# Tuning a nanobody against FliW, swap by swap

The target was flagellar assembly factor FliW from an Armatimonadota bacterium: MRVETTRFGPLEIEEATVLYLDRGLLGFGQYHRYVLLQSDENSPFRWLQCLDEPSLAFVVADPLQWFPDYTVHLSDADAAELELTGPDDAGICVVVTLPSRLEEMTANLLGPIIINVRTRRAAQVVLDDPRYHTRHPLVSGAPQRVPSAA

The starting binder was a 123-residue nanobody: QVQLVESGGGLAKPGGSLRLSCVATGTDKIIFTMGWYRQAPGKDRELVAEIPLGGKGKYADSVKGRFTISRDDAKNAVYLQMSDLKSEDTAVYYCNIELVRAVGGIVDDEDYWGQGTRVTVSS

Backbone model:
Amino acid sequence: MRVETTRFGPLEIEEATVLYLDRGLLGFGQYHRYVLLQSDENSPFRWLQCLDEPSLAFVVADPLQWFPDYTVHLSDADAAELELTGPDDAGICVVVTLPSRLEEMTANLLGPIIINVRTRRAAQVVLDDPRYHTRHPLVSGAPQRVPSAA
Amino acid sequence: QVQLVESGGGLAKPGGSLRLSCVATGTDKIIFTMGWYRQAPGKDRELVAEIPLGGKGKYADSVKGRFTISRDDAKNAVYLQMSDLKSEDTAVYYCNIELVRAVGGIVDDEDYWGQGTRVTVSS
């Protein structure tokens, strides 16, 4: 299928890779169809591109790559909505904010995007865990390079 | 005003080495990708190597194992270590950077190019 993007121009993507967010992203609830784009396999970042608004995209990352102790406990209602049958069905990514300076990069660990990798249904879930908030720094104290999950 | 200052080009013999440097100044955005492109006379500009923020270098097949890209984010610098130079490496080498700001679904990106530094490899 063809997807118009302001960042990458027109793209051809497989329809089976489309993520469907019934409730959309917080603040963007009218947009339901997204694709994950990775232009560079060596980058820890991907783009969550809206299919219905070419200018709408988010930088996302695997939270475990940056925060190895990150833990998501889904409610039964969220798991049922996503049709999850076990942990192997779920993918996780988090929105990353790239502001003016490298040391100010943050990840939203409070509101991860949970993906059923089998059905491609997804939701942004707000966790009930006091450890997490919307602006966790990716670079701790020493802005020399972006940490990697090793 | 963004400026890219390239250095390190010049004349080399086959089998020799050169190190290209590029330093970016005048920006308040995150440098998301840094890279080197080259253009030989009568050819299209081609990617030589690039390195994304937090990632590893990616290389054109023609330079794999001979060239190494690295970045120093404290200095906003990118480097290309060129080894085992061949006559087909003769070109003008251009530094390229992608600046990105991404906040709340709003993305603002800019590409900048250096003026080029000439590399000549001749026997």

The site centered on a hydrophobic surface formed by FliW's F45, W47, L98, L102 and M105, with its charged R7 and D40 nearby. All three nanobody CDR loops made contact. Numbering runs sequentially along each chain, without an antibody scheme. Every structure and binding effect here was computed and would need testing at the bench.

## 1. P52I

The first candidate put isoleucine in place of CDR2's P52, which rested against FliW's S43. Against the running best, at this point the starting design, predicted binding fell sharply. No reliable binding arrangement emerged, perhaps because proline's ring had helped shape the loop.

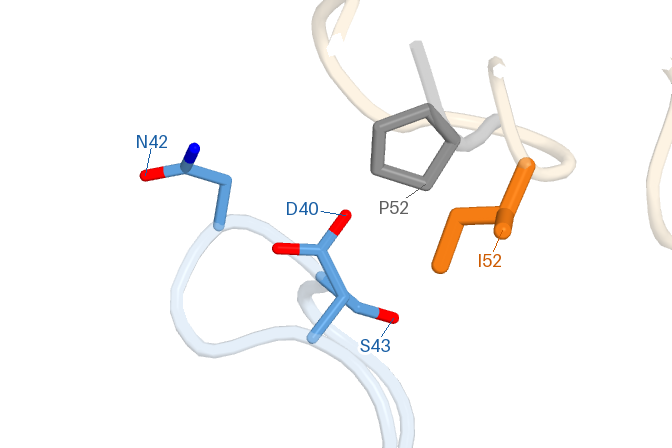
P52I is shown near FliW's D40, N42 and S43, with the old side chain gray, the new one orange and target residues blue. Throughout, dashed lines are the polar contacts of just the one model drawn; the text goes by what most predictions agree on, which may be fewer bonds.

## 2. V100P

CDR3's V100, which lay against the target's L98, became proline. This variant was predicted to be a far weaker binder than the running best. Its placement was uncertain. Proline restricts the backbone and lacks an amide hydrogen, so it may have distorted CDR3.

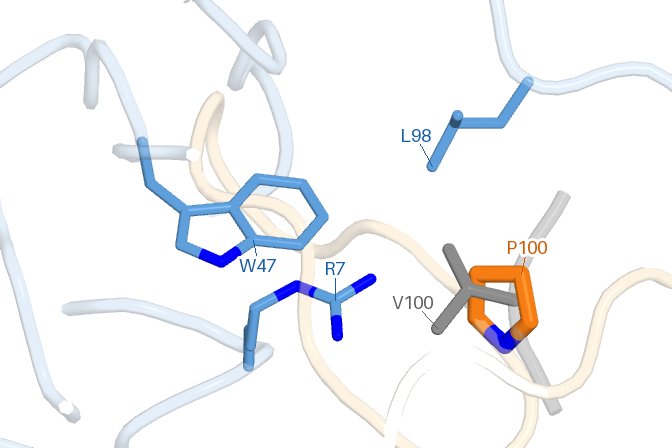
V100P is overlaid on the earlier design's pose, beside FliW's R7, W47 and L98.

## 3. V107T

Threonine replaced CDR3's V107, which contacted FliW's W47 and A57. What the swap produced was much weaker computed binding. The complex could not be modelled with confidence. Threonine nearly matches valine in shape, suggesting that its hydroxyl was poorly suited to these nonpolar neighbors.

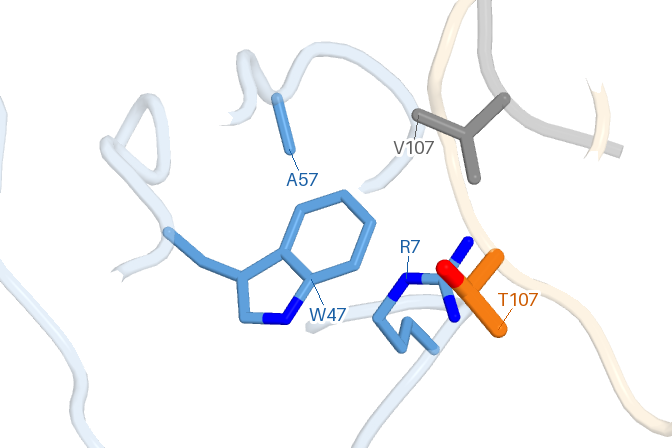
V107T is superimposed on the earlier pose, with FliW's R7, W47 and A57.

## 4. V107M

The same valine, beside the target's W47 and A57, was next swapped for methionine. The predicted advantage went heavily to the running best. Again there was no dependable fit. Taken with threonine, this suggested that the position needed a side chain both compact and nonpolar.

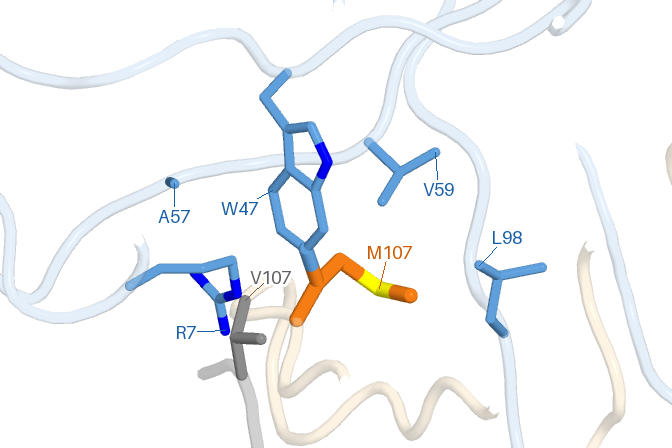
V107M appears among FliW's R7, W47, A57, V59 and L98.

## 5. R101F

The binder's R101, in CDR3, leaned on FliW's P99 and hydrogen-bonded to its S100. The phenylalanine variant was modelled as a much weaker binder than the running best. Its contacts were unresolved, but phenylalanine's side chain cannot supply that hydrogen bond, a plausible cost.

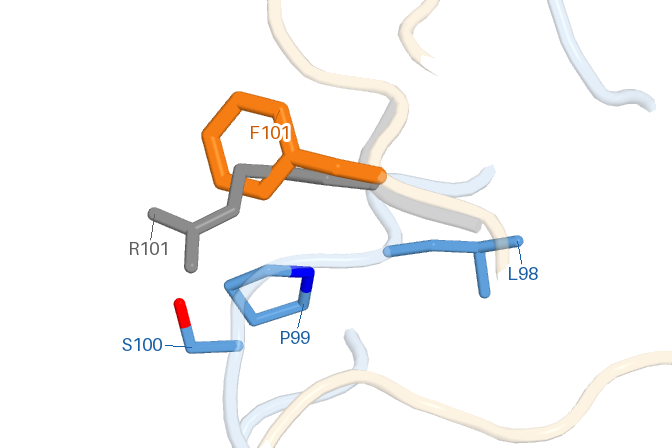
R101F is drawn beside FliW's L98, P99 and S100.

## 6. I30T

CDR1's I30 nestled among the target's L98, P99, R101, L102 and M105. Swapping it for threonine produced far weaker predicted binding. No trustworthy complex resulted. A smaller, polar side chain probably filled this largely hydrophobic niche poorly.

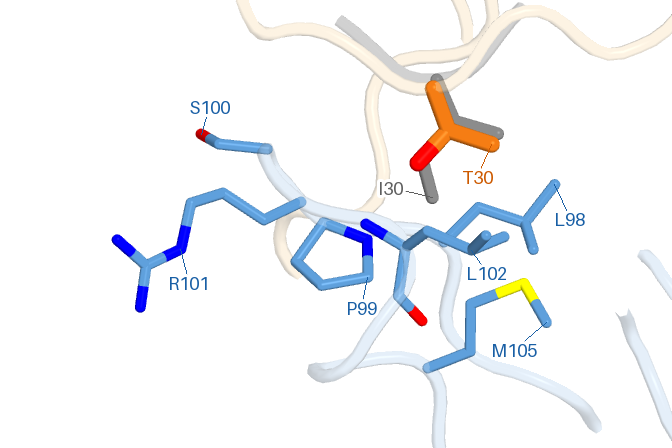
I30T is laid onto the earlier pose, against FliW's L98 through L102 and M105.

## 7. I30V

Valine was then tried at I30, in the same niche around FliW's L98 and L102. In computed binding, the running best kept a wide advantage. The variant's position was again uncertain. Both replacements were shorter than isoleucine, so lost reach may have mattered even without added polarity.

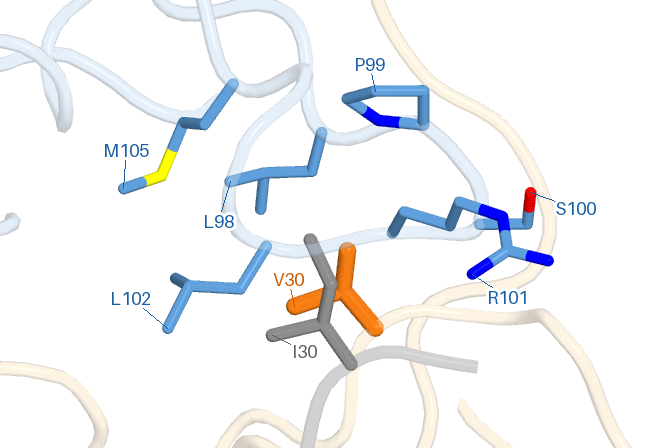
I30V faces FliW's L98 through L102 and M105.

## 8. P52Y/G54F/V103I

This candidate combined P52Y and G54F in CDR2 with V103I in CDR3. Beforehand, P52 touched the target's S43, G54 only grazed its P44, and V103 met its T97. The variant was predicted to be a stronger binder than the running best and took its place, carrying all three swaps forward.

Y52 now lay against FliW's D40 and S43, F54 reached its F45, W66, L102 and M105, and I103 spanned its T97 and P99. The binder's K58 also gained a salt bridge to the target's D40, while the binder's G57 lost a backbone hydrogen bond to FliW's N42. Covering more hydrophobic surface likely helped, although no single swap could be credited.

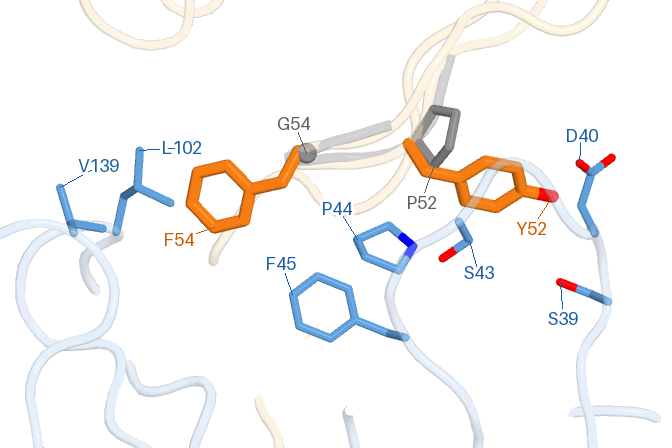
G54F and P52Y are shown with nearby FliW residues, including D40, S43, P44, F45 and L102.

## 9. Y52H/K56R/A102W

Y52H, K56R and A102W were introduced together. Y52 had contacted FliW's D40 and S43, while K56 and A102 made backbone-to-backbone hydrogen bonds with its N42 and L98, respectively. The combination produced much weaker modelled binding. No clear docking arrangement remained. Tryptophan may have crowded the backbone pairing, but either CDR2 swap could also have contributed.

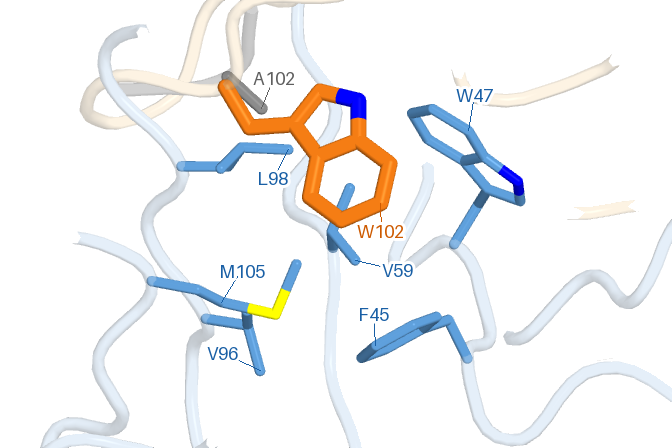
A102W is shown among FliW's F45, W47, V59, V96, L98 and M105.

## 10. D109G

Glycine replaced CDR3's D109, which formed a salt bridge with the target's R7. The predicted advantage lay with the running best. G109 hardly reached that arginine, and the binder's V100 lost contact with FliW's L98. Removing the charge pair was the likely cost, possibly compounded by a looser loop.

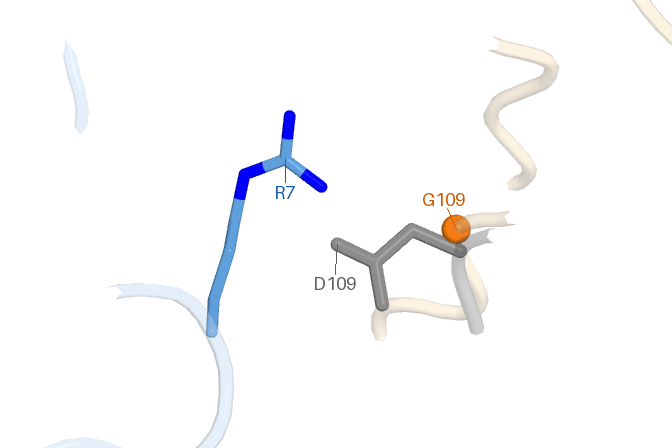
D109G is drawn opposite FliW's R7.

## 11. E98L

CDR3's E98, also salt-bridged to FliW's R7, became leucine. This variant was computed to be a weaker binder than the running best. The leucine found no consistent partner. The binder's I103 also lost its contacts with FliW's T97 and P99, and the binder's G105 lost its hydrogen bond to FliW's A57. The target's R7 thus appeared to favor having both acidic partners.

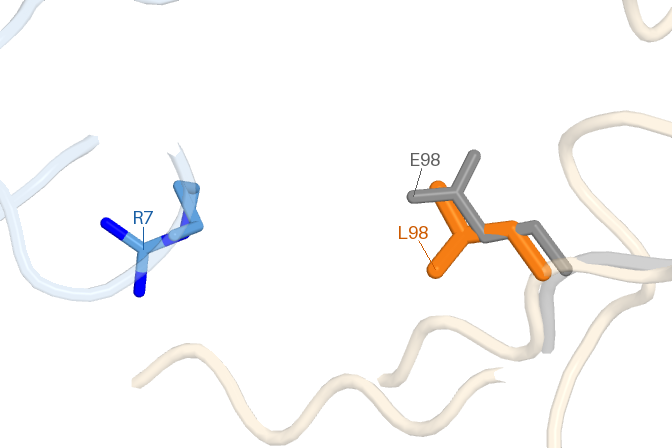
E98L is shown next to FliW's R7.

## 12. G105N

CDR3's G105 made a backbone-to-backbone hydrogen bond with A57, in a target strand. What asparagine produced here was far weaker predicted binding. N105 touched FliW's F28, L56 and F58, but the hydrogen bond disappeared. The binder's F54 traded the target's L102 for its P44, while V100 and I103 lost the target's L98 and P99, respectively. Adding a side chain probably displaced the loop.

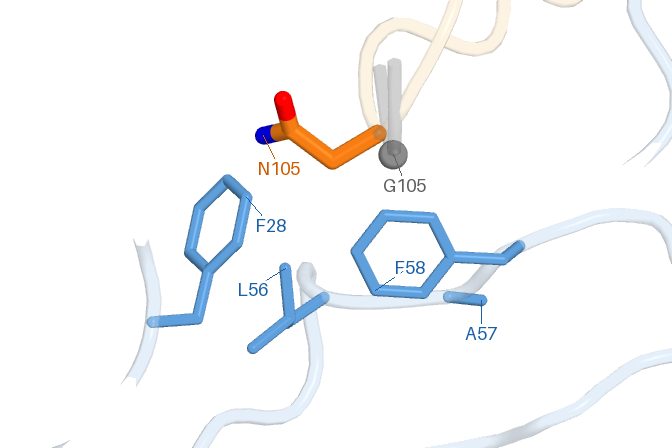
G105N appears with FliW's F28, L56, A57 and F58.

## 13. L53F

Phenylalanine replaced CDR2's L53, which sat against FliW's F45, L102 and M105. Modelled binding favored the running best by a large margin. The variant could not be placed reliably. Although this patch was hydrophobic, a rigid ring may have been too bulky for leucine's space.

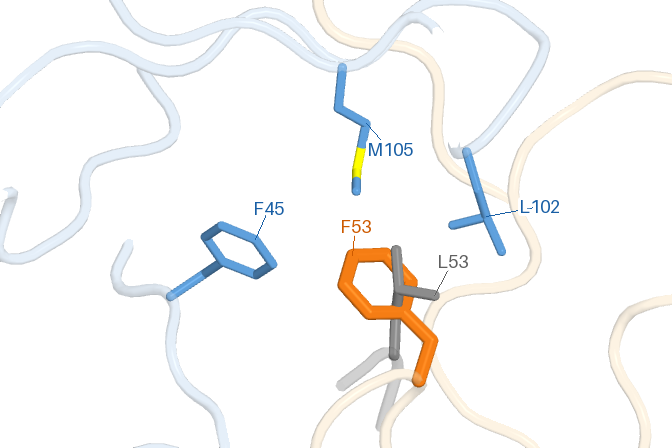
L53F is drawn against FliW's F45, L102 and M105.

## 14. G105K

G105, the backbone partner of FliW's A57, was next changed to lysine. This variant was predicted to bind far more weakly than the running best. Like asparagine, lysine met the target's F28, L56 and F58 and gave up the hydrogen bond. The binder's I106 took over that bond and touched FliW's W47 and A57, while the binder's D73, I103 and V107 lost contacts. Both swaps suggested that glycine's small size kept CDR3 aligned with the strand.

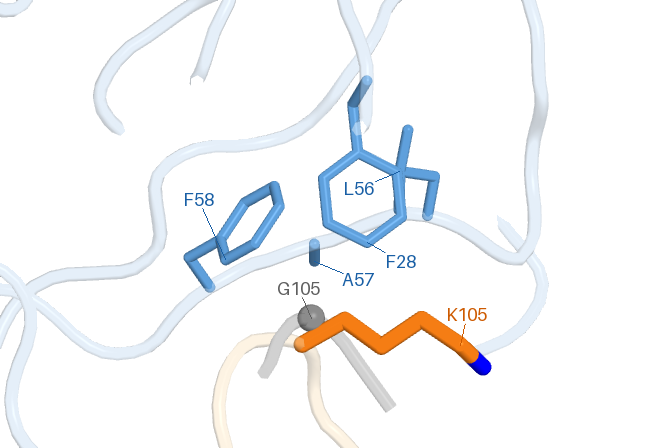
G105K is shown beside FliW's F28, L56, A57 and F58.

## 15. A102L

Leucine replaced the binder's A102, whose backbone paired with that of FliW's L98. The swap produced much weaker computed binding. No convincing complex emerged. As with the tryptophan-containing candidate, extra bulk may have kept the backbones apart.

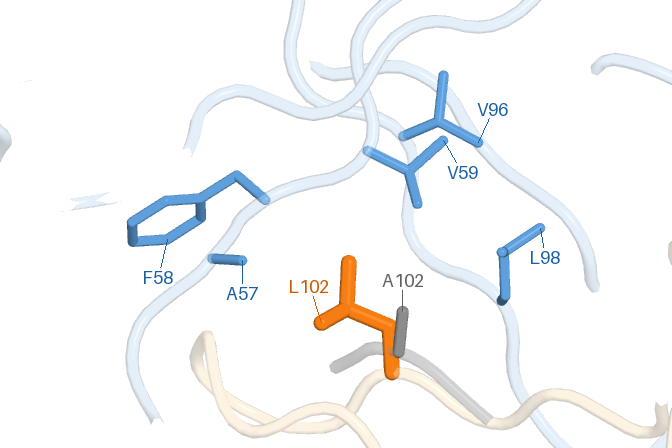
A102L sits among FliW's A57, F58, V59, V96 and L98.

## 16. K29L

CDR1's K29, which only brushed the target's S100, became leucine. In predicted binding, the advantage went to the running best. L29 settled against that serine, but the binder's G105 and V107 both lost their interactions with FliW's A57. Those losses may have outweighed the gain, though how the swap affected CDR3 was unclear.

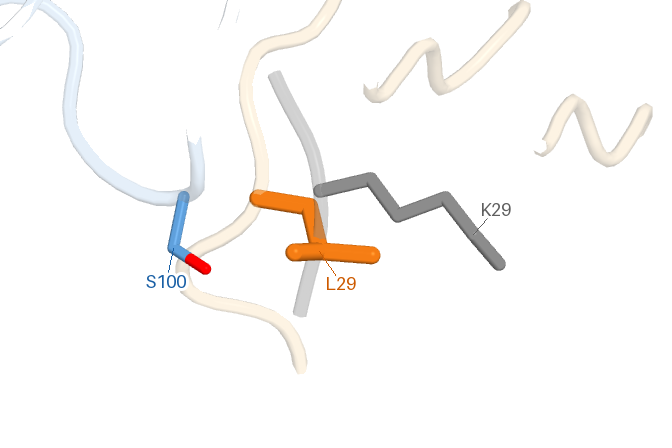
K29L is drawn near FliW's S100.

## 17. I106R

Arginine replaced CDR3's I106, which made only glancing contact with FliW's A57. The variant was predicted to be a stronger binder than the running best, and the swap was kept. R106 touched that alanine just as faintly, so the contacts did not explain the gain.

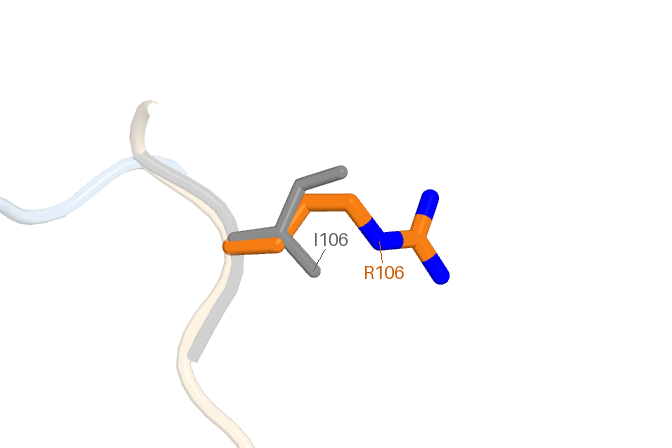
I106R is shown with no target residue close enough to draw.

## The final design and what FliW favored

The overall best design carried P52Y/G54F/V103I/I106R: QVQLVESGGGLAKPGGSLRLSCVATGTDKIIFTMGWYRQAPGKDRELVAEIYLFGKGKYADSVKGRFTISRDDAKNAVYLQMSDLKSEDTAVYYCNIELVRAIGGRVDDEDYWGQGTRVTVSS

Its predicted binding was far better than the starting design's, and its interface was modelled with confidence.

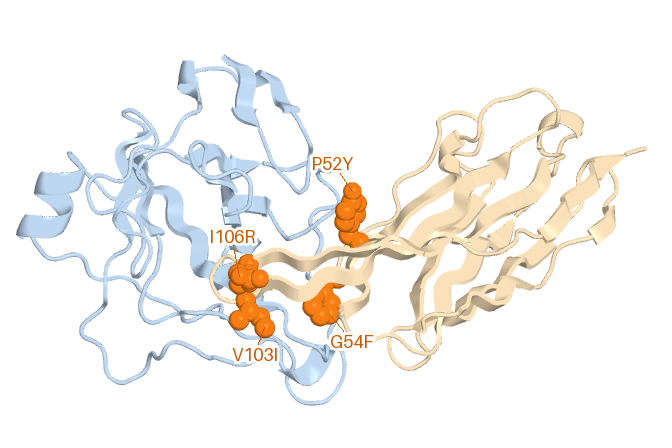
The whole final complex shows FliW in pale blue and the nanobody in pale orange, with side chains that differ from the start as orange spheres.

The predictions favored closely fitted hydrophobic side chains on the binder: isoleucine at 30, leucine at 53, and valine at 100 and 107. Together with the binder's untested F32, these covered FliW's F45, W47, L98, L102 and M105. Larger residues were favored as a group at binder positions 52, 54 and 103, with aromatics at the first two and isoleucine at the third.

Among polar contacts, the predictions favored acidic residues at binder positions 98 and 109, facing FliW's R7, and arginine at 101, hydrogen-bonding to its S100. The final binder also paired K58 with FliW's D40, and arginine was preferred to isoleucine at binder position 106 for no evident structural reason.

The binder's A102 and G105 were best left small, apparently so that their backbones could pair with the target's L98 and A57. The predictions argued against adding bulk there or at 53, shortening I30, putting proline at 100, making V107 polar or longer, and removing either acidic partner of FliW's R7.